The target was a DUF2922 domain-containing protein from Negativicutes.

Target sequence: MAKTLEMVFRNTSGKEVTLNVADPKENLTLAEVKVIMQDIVAKNIFTSKTGDFAQVVEARMTSKDTAVLA

Starting antibody Fv, with heavy chain (HC) and light chain (LC) each numbered sequentially: VH: QVQLQQSGPRLVRPSQTLSLTCAISGDSVSSSSAIWSWIRQSPSRGLEWLGRTKLGSRWEDDYAVSVKSRITVNPDTSRNQFTLQLNSVTPEDTALYYCARLDSDIETLVEAFDYWGQGTLVTVSS VL: QSALTQPASVSGSPGQSITISCTGTSWDVGLFIGISWYQQHPDKAPKVLLYEVSKRPSGVSSRFSGSKSGNTASLTISGLQAEDQADYHCSSFVISRYIVFGGGTKLTVL

The predicted pose of the binder on its target:
Amino acid sequence: MAKTLEMVFRNTSGKEVTLNVADPKENLTLAEVKVIMQDIVAKNIFTSKTGDFAQVVEARMTSKDTAVLA
Amino acid sequence: QVQLQQSGPRLVRPSQTLSLTCAISGDSVSSSSAIWSWIRQSPSRGLEWLGRTKLGSRWEDDYAVSVKSRITVNPDTSRNQFTLQLNSVTPEDTALYYCARLDSDIETLVEAFDYWGQGTLVTVSS
Amino acid sequence: QSALTQPASVSGSPGQSITISCTGTSWDVGLFIGISWYQQHPDKAPKVLLYEVSKRPSGVSSRFSGSKSGNTASLTISGLQAEDQADYHCSSFVISRYIVFGGGTKLTVL
Repeated sequence: MAKTLEMVFRNTSGKEVTLNVADPKENLTLAEVKVIMQDIVAKNIFTSKTGDFAQVVEARMTSKDTAVLA
Repeated sequence: QVQLQQSGPRLVRPSQTLSLTCAISGDSVSSSSAIWSWIRQSPSRGLEWLGRTKLGSRWEDDYAVSVKSRITVNPDTSRNQFTLQLNSVTPEDTALYYCARLDSDIETLVEAFDYWGQGTLVTVSS
Repeated sequence: QSALTQPASVSGSPGQSITISCTGTSWDVGLFIGISWYQQHPDKAPKVLLYEVSKRPSGVSSRFSGSKSGNTASLTISGLQAEDQADYHCSSFVISRYIVFGGGTKLTVL
């Protein structure tokens, strides 16, 4: 099962931008992820073509399963 | 093609300041998508990230906890370069020093140091 | 003490496959953002082999592949060649410490 953590931010232009983390560590909680996202904004680590990350919006976990049908 | 060219002294006395320069060609130190970093390498500690500068709405710096009280990384837009200043050095600061670029743009993010300087071996000794 | 643990050395014969591990230890409470691997020949700067666990920059041979499971990332080199003899370093973003490197692995090709 492939998992992706999607961290959604709003940048200084008001647009949503997403930072994806492939195969995140097990047992991440929403509270832990939000603290990390707030720190990313506070440290101004990442940018986008339309501006720096300014605000935490949401976090999503996406899972993909592929089953071979018999 | 981006190239990083290092310069600076190879011998520094204890308690003095280590200063190195990284000149950039093929990119701008003011690129909003680049993080300009210093990394050092020693046999005992391997590769060790020291710090970086980045242009956001203003110049933003961040430094490794182990050196935070002694380090400054400065951009120089007029010469298209950035510098490392490490104060109060000891023999434990003897290492091979590299400058490197990290792409910080989320749409093109490579999350890796894609361009490195040639390295400068700095010895801290009496 | 490194936040990412690699074996100190590995060896293999030409044509074989080898795997180098990179395990997070003291950073289990932090979020790892991406894993990258660097190859470093003697007296040369490191060169990126892989980023985001398994993605290869242009010009890097498909003989280099990467994977991750739990707190362990792996670099696999298939069809081992003499010029693969080098040091290999892993790194990751760890938000509380920014960027960390593993201790490095010396690959010897017999």

All structures and binding outcomes described here were computed predictions, not measurements.

Round 1 tried LC I95L in CDR-L3, where the isoleucine lay against target I36, D39 and I40 and its backbone hydrogen-bonded to K43. The variant was predicted to bind less tightly than the starting design, which remained the reference. It could not be placed reliably on the target, so contacts offered no explanation.

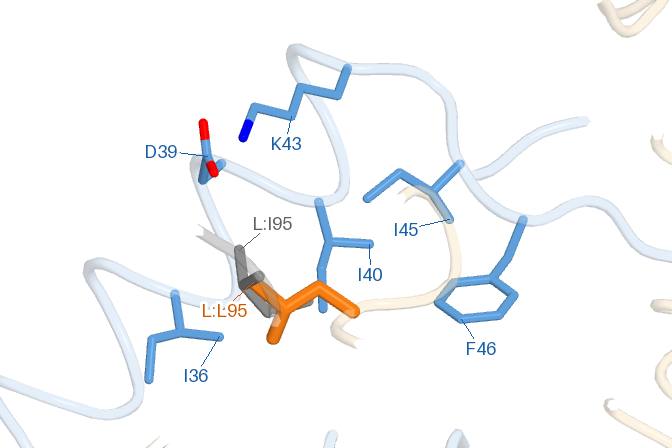
LC I95L overlaid on the reference pose, with the old side chain gray, the new one orange and target residues, including I36, D39 and I40, blue. Only one of the repeated predictions is pictured each time, with dashes for its possible hydrogen bonds; the discussion ignores those that don't recur across predictions.

Round 2 made HC K54Q in CDR-H2, at a lysine that grazed target N44, T47 and D52. With this mutation, the design ranked below the reference in predicted binding. Its placement was uncertain, although losing a positive charge near target D52 may have mattered.

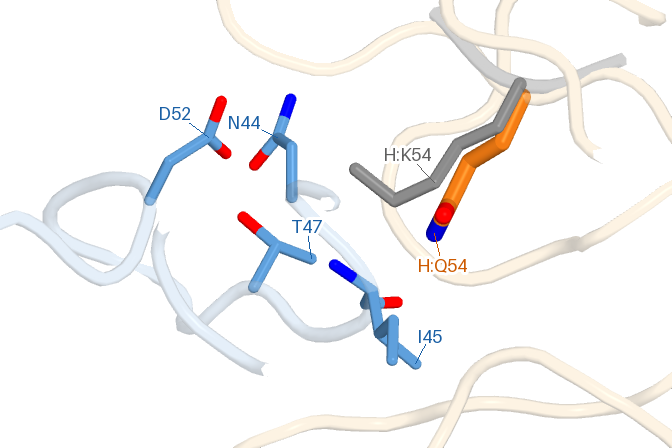
HC K54Q overlaid on the reference pose beside target N44, I45, T47 and D52.

Round 3 combined HC E111L/LC G30M. The CDR-H3 glutamate had only brushed target L19, and the CDR-L1 glycine target K25. Against the reference, the variant was modelled as the tighter binder, and both mutations were carried forward. The leucine met target F46, while the methionine reached L28 and E32. Added nonpolar packing probably helped, but this round could not apportion the credit.

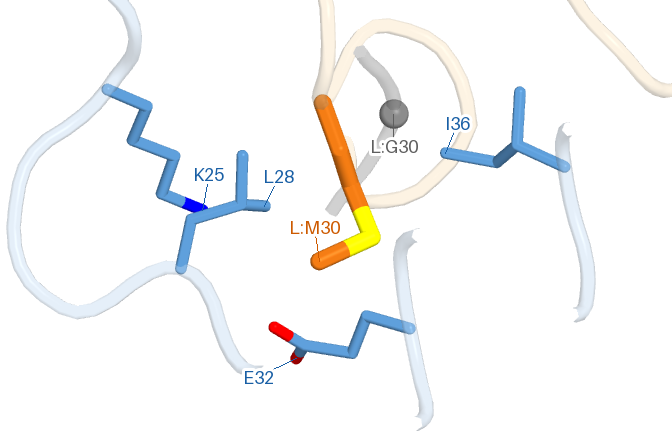
LC G30M with target K25, L28, E32 and I36.

Round 4 tested HC S104H in CDR-H3, where the serine shared a backbone-to-backbone hydrogen bond with target T47. The mutation was computed to be affinity-lowering and was dropped. Histidine rested on T47 without that bond, and HC K54 lost its salt bridge to target D52. The larger ring probably disturbed the close backbone pairing.

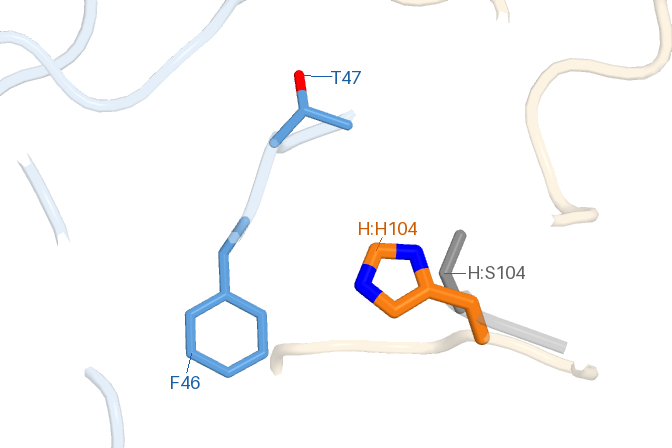
HC S104H near target F46 and T47, with the reference overlaid on the variant's pose.

Round 5 introduced HC V110W/L111V in CDR-H3. The valine had no consistent target partner, and the leucine touched target F46. Once both mutations were in, predicted affinity was essentially unchanged, and the reference stood. Tryptophan also found no lasting contact, while the new valine still reached F46, suggesting that a smaller aliphatic group could serve there.

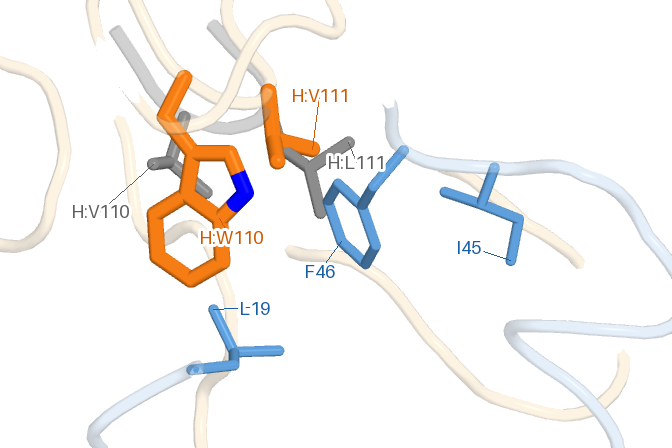
HC V110W/L111V with target L19, I45 and F46.

Round 6 made LC Y98G in CDR-L3, replacing a tyrosine that leaned on target I45. The complex was expected to be more stable, and the variant became the reference. Glycine only skimmed target K43, but HC D105 gained contact with target S48, and LC G70 a backbone hydrogen bond with target D23. Removing the ring may have let the Fv settle differently.

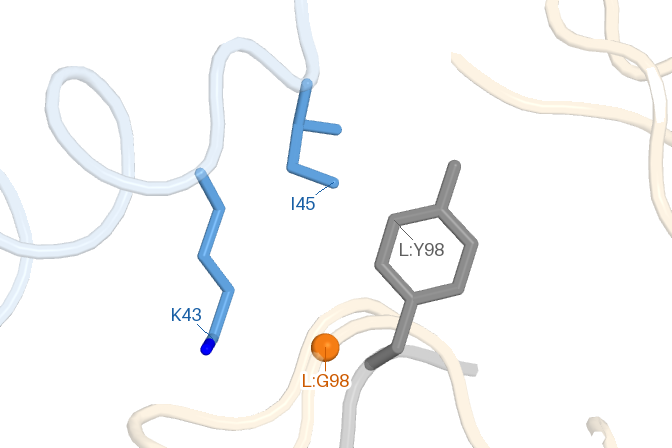
LC Y98G with target K43 and I45.

Round 7 tried LC M30G, a return to the starting residue where methionine contacted target L28, E32 and I36. The variant was predicted to bind more tightly than the reference and replaced it. Glycine made no persistent contact and LC L31 lost packing, but LC W27 reached target I36 and the LC S96 backbone bonded to target K43. The methionine may have occupied room better used by LC W27.

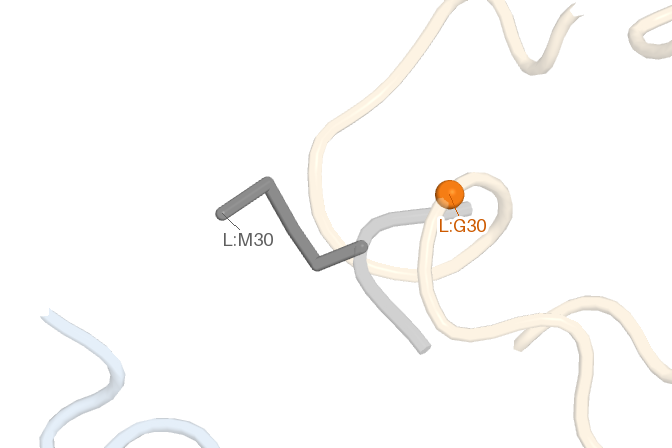
LC M30G, with the reference overlaid on the variant's pose and no target residue near enough to draw.

Round 8 paired HC D105T/L111Y in CDR-H3, where the aspartate lay along target T47 and S48 and the leucine against F46. The design ranked below the reference as a predicted binder and was set aside. Threonine barely reached target T47 and K49, while tyrosine covered I45 and F46. Hydrogen bonds from HC K54 to target N44 and from HC S104 to target I45 disappeared. Either mutation could have been responsible.

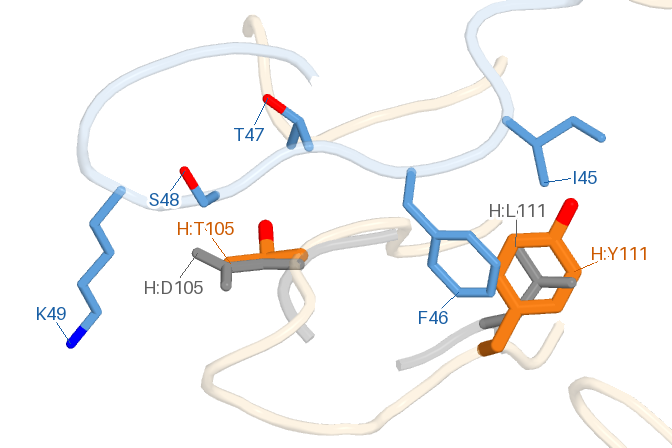
HC D105T/L111Y with target I45 through K49.

Round 9 applied LC I95L to the current reference, whose isoleucine touched target V35, I36 and D39. Of the two, the variant was modelled to bind tighter, and it became the reference. Leucine kept the same partners, while LC W27, L31 and I33 gained contacts with target L28, V21 and I36, respectively. Moving the side-chain branch outward may have helped CDR-L1 settle. Given round 1, the benefit apparently depended on the intervening mutations.

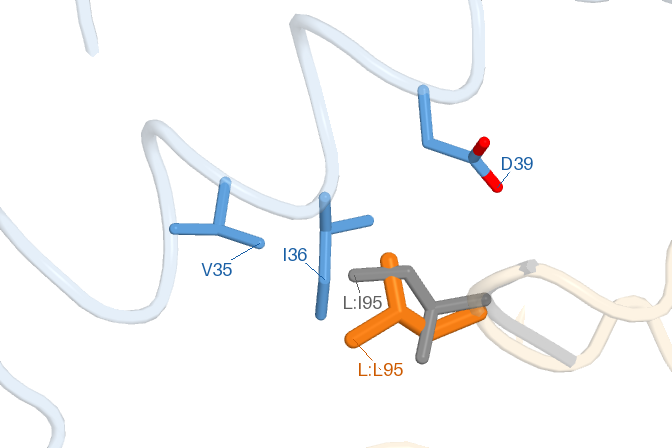
LC I95L with target V35, I36 and D39.

Round 10 tested HC L111W, at a leucine now seated on target I45 and F46. The mutation was computed to be strongly affinity-lowering and was not kept. Tryptophan retained both partners, but the hydrogen bonds lost in round 8 vanished again. A bulky aromatic here probably pushed the neighboring polar contacts out of alignment.

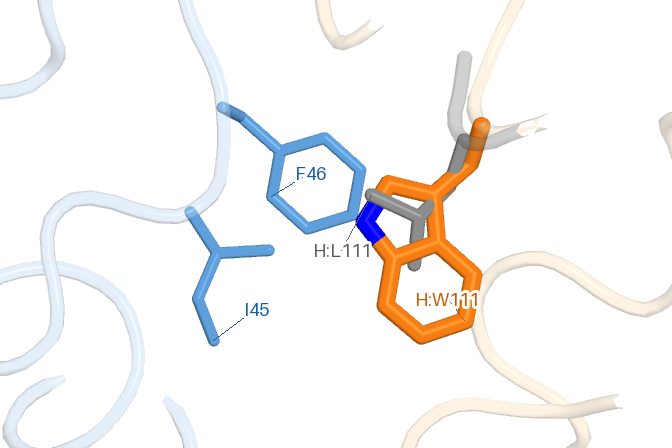
HC L111W with target I45 and F46.

Round 11 made LC S96V in CDR-L3, where the serine's backbone hydrogen-bonded to target D39 and K43. With valine in place, expected affinity stayed about level, and the reference was retained. The same bonds persisted, presumably because they did not need the serine hydroxyl.

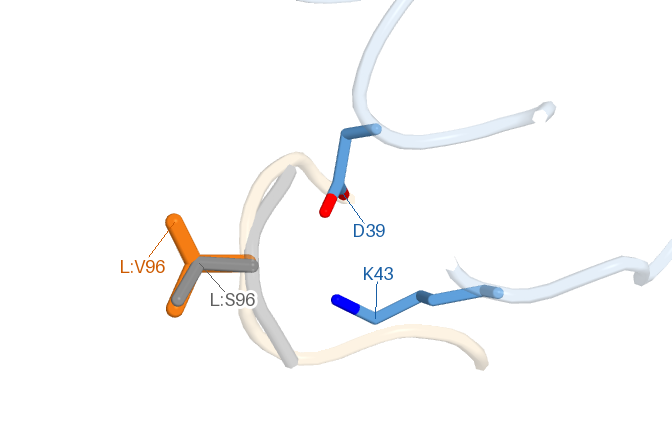
LC S96V with target D39 and K43.

Round 12 tried HC S32H in CDR-H1, at a serine in marginal contact with target T47 and D52. The modelled complex was about as stable as before, leaving the reference in place. Histidine touched those residues just as lightly, suggesting a peripheral position.

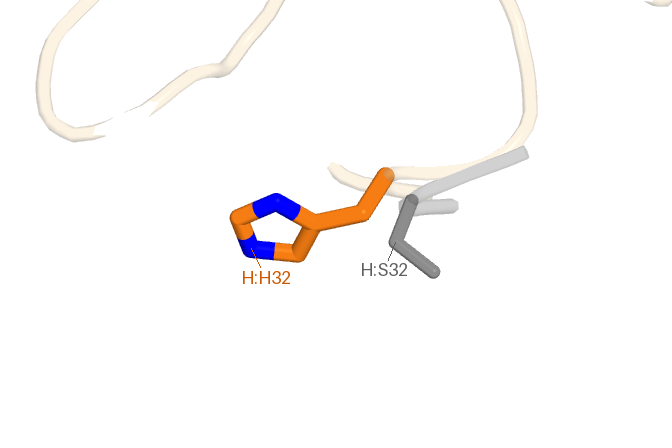
HC S32H, with no target residue near enough to draw.

Round 13 introduced LC L95K, where leucine rested on target V35, I36 and D39. The variant was predicted to bind about as tightly as the reference and was not adopted. Lysine kept those contacts, its methylene chain probably standing in for leucine. Neither residue branches next to the backbone as isoleucine does.

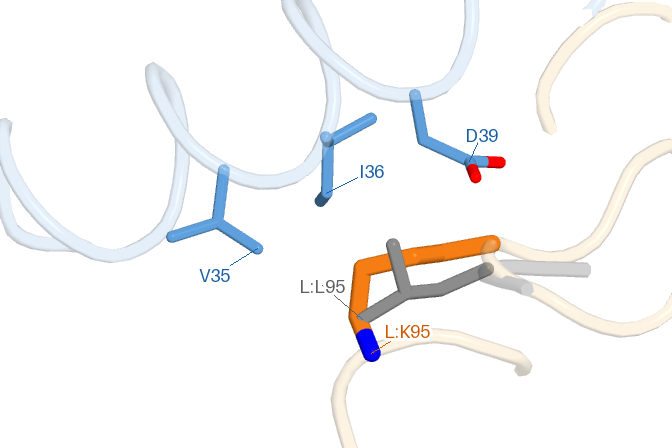
LC L95K with target V35, I36 and D39.

Round 14 combined HC K54Q/D105T. The lysine hydrogen-bonded to target N44 and formed a salt bridge with D52, while the aspartate lay along target T47 to K49 and paired with the charge of K49. The design ranked far below the reference in predicted binding and was discarded. Both replacements made only glancing contacts. Losing the salt bridges was a likely cause, though the share of each mutation was unresolved.

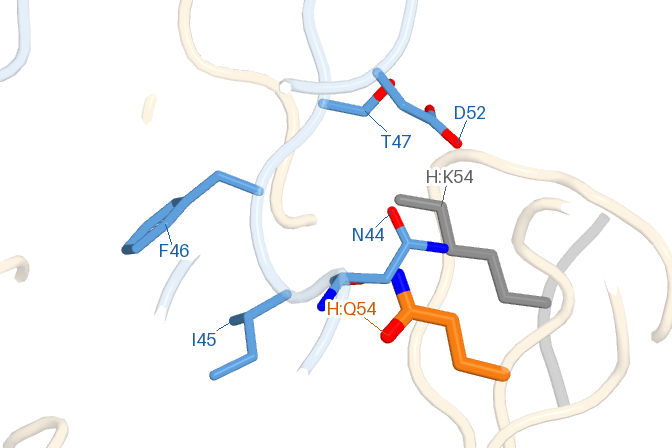
HC K54Q with target N44 through T47 and D52.

Round 15 paired LC L31V/G98D. The CDR-L1 leucine contacted target V21 and P24, and the glycine brushed K43. Compared with the reference, the variant was modelled to bind far more weakly and was dropped. Valine touched target V21 and I36, while aspartate scarcely met K43 and I45. HC K54 and S104 lost hydrogen bonds, and HC I106 left target F46. A carboxylate beside nonpolar target I45 may have been costly, but the valine could also have contributed.

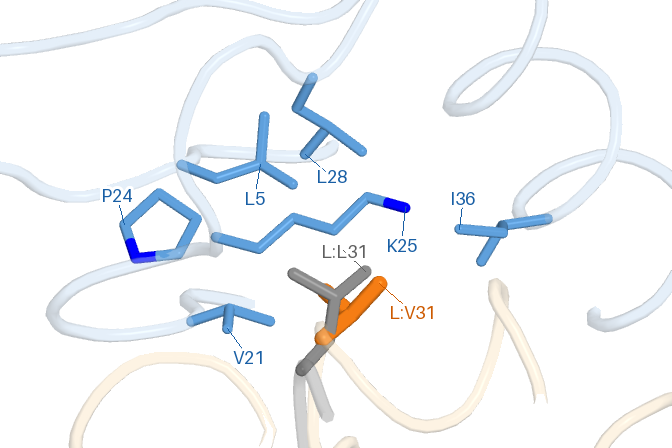
LC L31V among target residues including V21, P24 and I36.

Round 16 tested HC E60L/D105W. The CDR-H2 glutamate hydrogen-bonded to target N44, and the aspartate contacted target T47 to K49, forming a salt bridge with the latter. The complex was expected to be much less stable, so the reference stood. Both new side chains touched the same partners without those polar bonds, suggesting that nonpolar contact was a poor substitute at one or both sites.

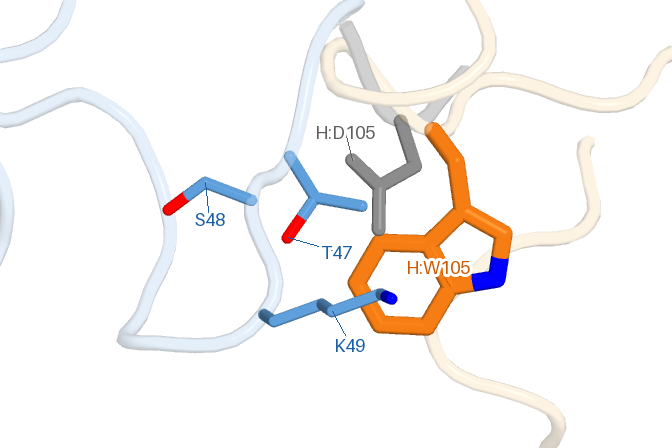
HC D105W with target T47, S48 and K49.

The best design overall was the round 9 variant, HC E111L/LC I95L/LC Y98G, which ranked far above the start in predicted binding and had a confidently modelled interface.

Final sequence: VH: QVQLQQSGPRLVRPSQTLSLTCAISGDSVSSSSAIWSWIRQSPSRGLEWLGRTKLGSRWEDDYAVSVKSRITVNPDTSRNQFTLQLNSVTPEDTALYYCARLDSDIETLVLAFDYWGQGTLVTVSS VL: QSALTQPASVSGSPGQSITISCTGTSWDVGLFIGISWYQQHPDKAPKVLLYEVSKRPSGVSSRFSGSKSGNTASLTISGLQAEDQADYHCSSFVLSRGIVFGGGTKLTVL

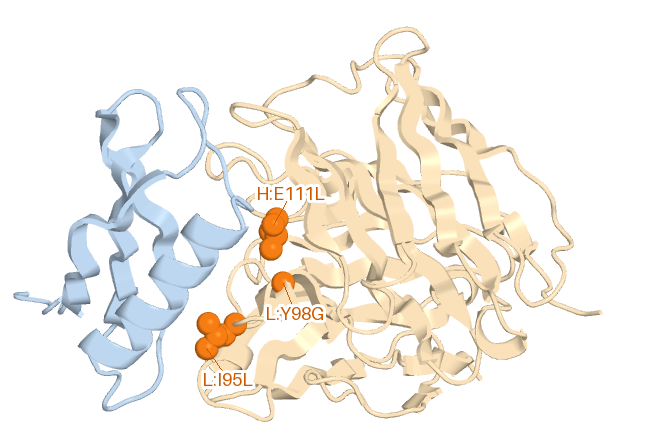
The final complex, with the target pale blue, the binder pale orange and side chains that differ from the start shown as orange spheres.

The predictions favored a binder that held target K43 to K49 through hydrogen bonds and matched charges. HC R52 bonded to the target K43 backbone, HC K54 and E60 to target N44, and the HC S104 and I106 backbones to target T47. A small serine suited HC 104, while a positive HC 54 faced target D52 and a negative HC 105 faced target K49. Every variant that removed either charge fared worse, although HC 105, like HC 60, was never changed alone.

Nonpolar packing centered on target I45 and F46, contacted by HC I35, I106 and L111 and by LC I33, F93 and I99. At HC 111 the predictions favored a modest aliphatic side chain and argued against aromatics, especially tryptophan. Along the target helix, LC W27 covered E32 and I36, and LC 95 accepted leucine or lysine once the other mutations were present. Glycine was preferred to methionine at LC 30 and to tyrosine at LC 98, whereas HC 32, HC 110 and LC 96 tolerated the substitutions tried. The changes to avoid, by these predictions, were those that added bulk or nonpolar contact at the expense of the heavy chain's hydrogen bonds and salt bridges.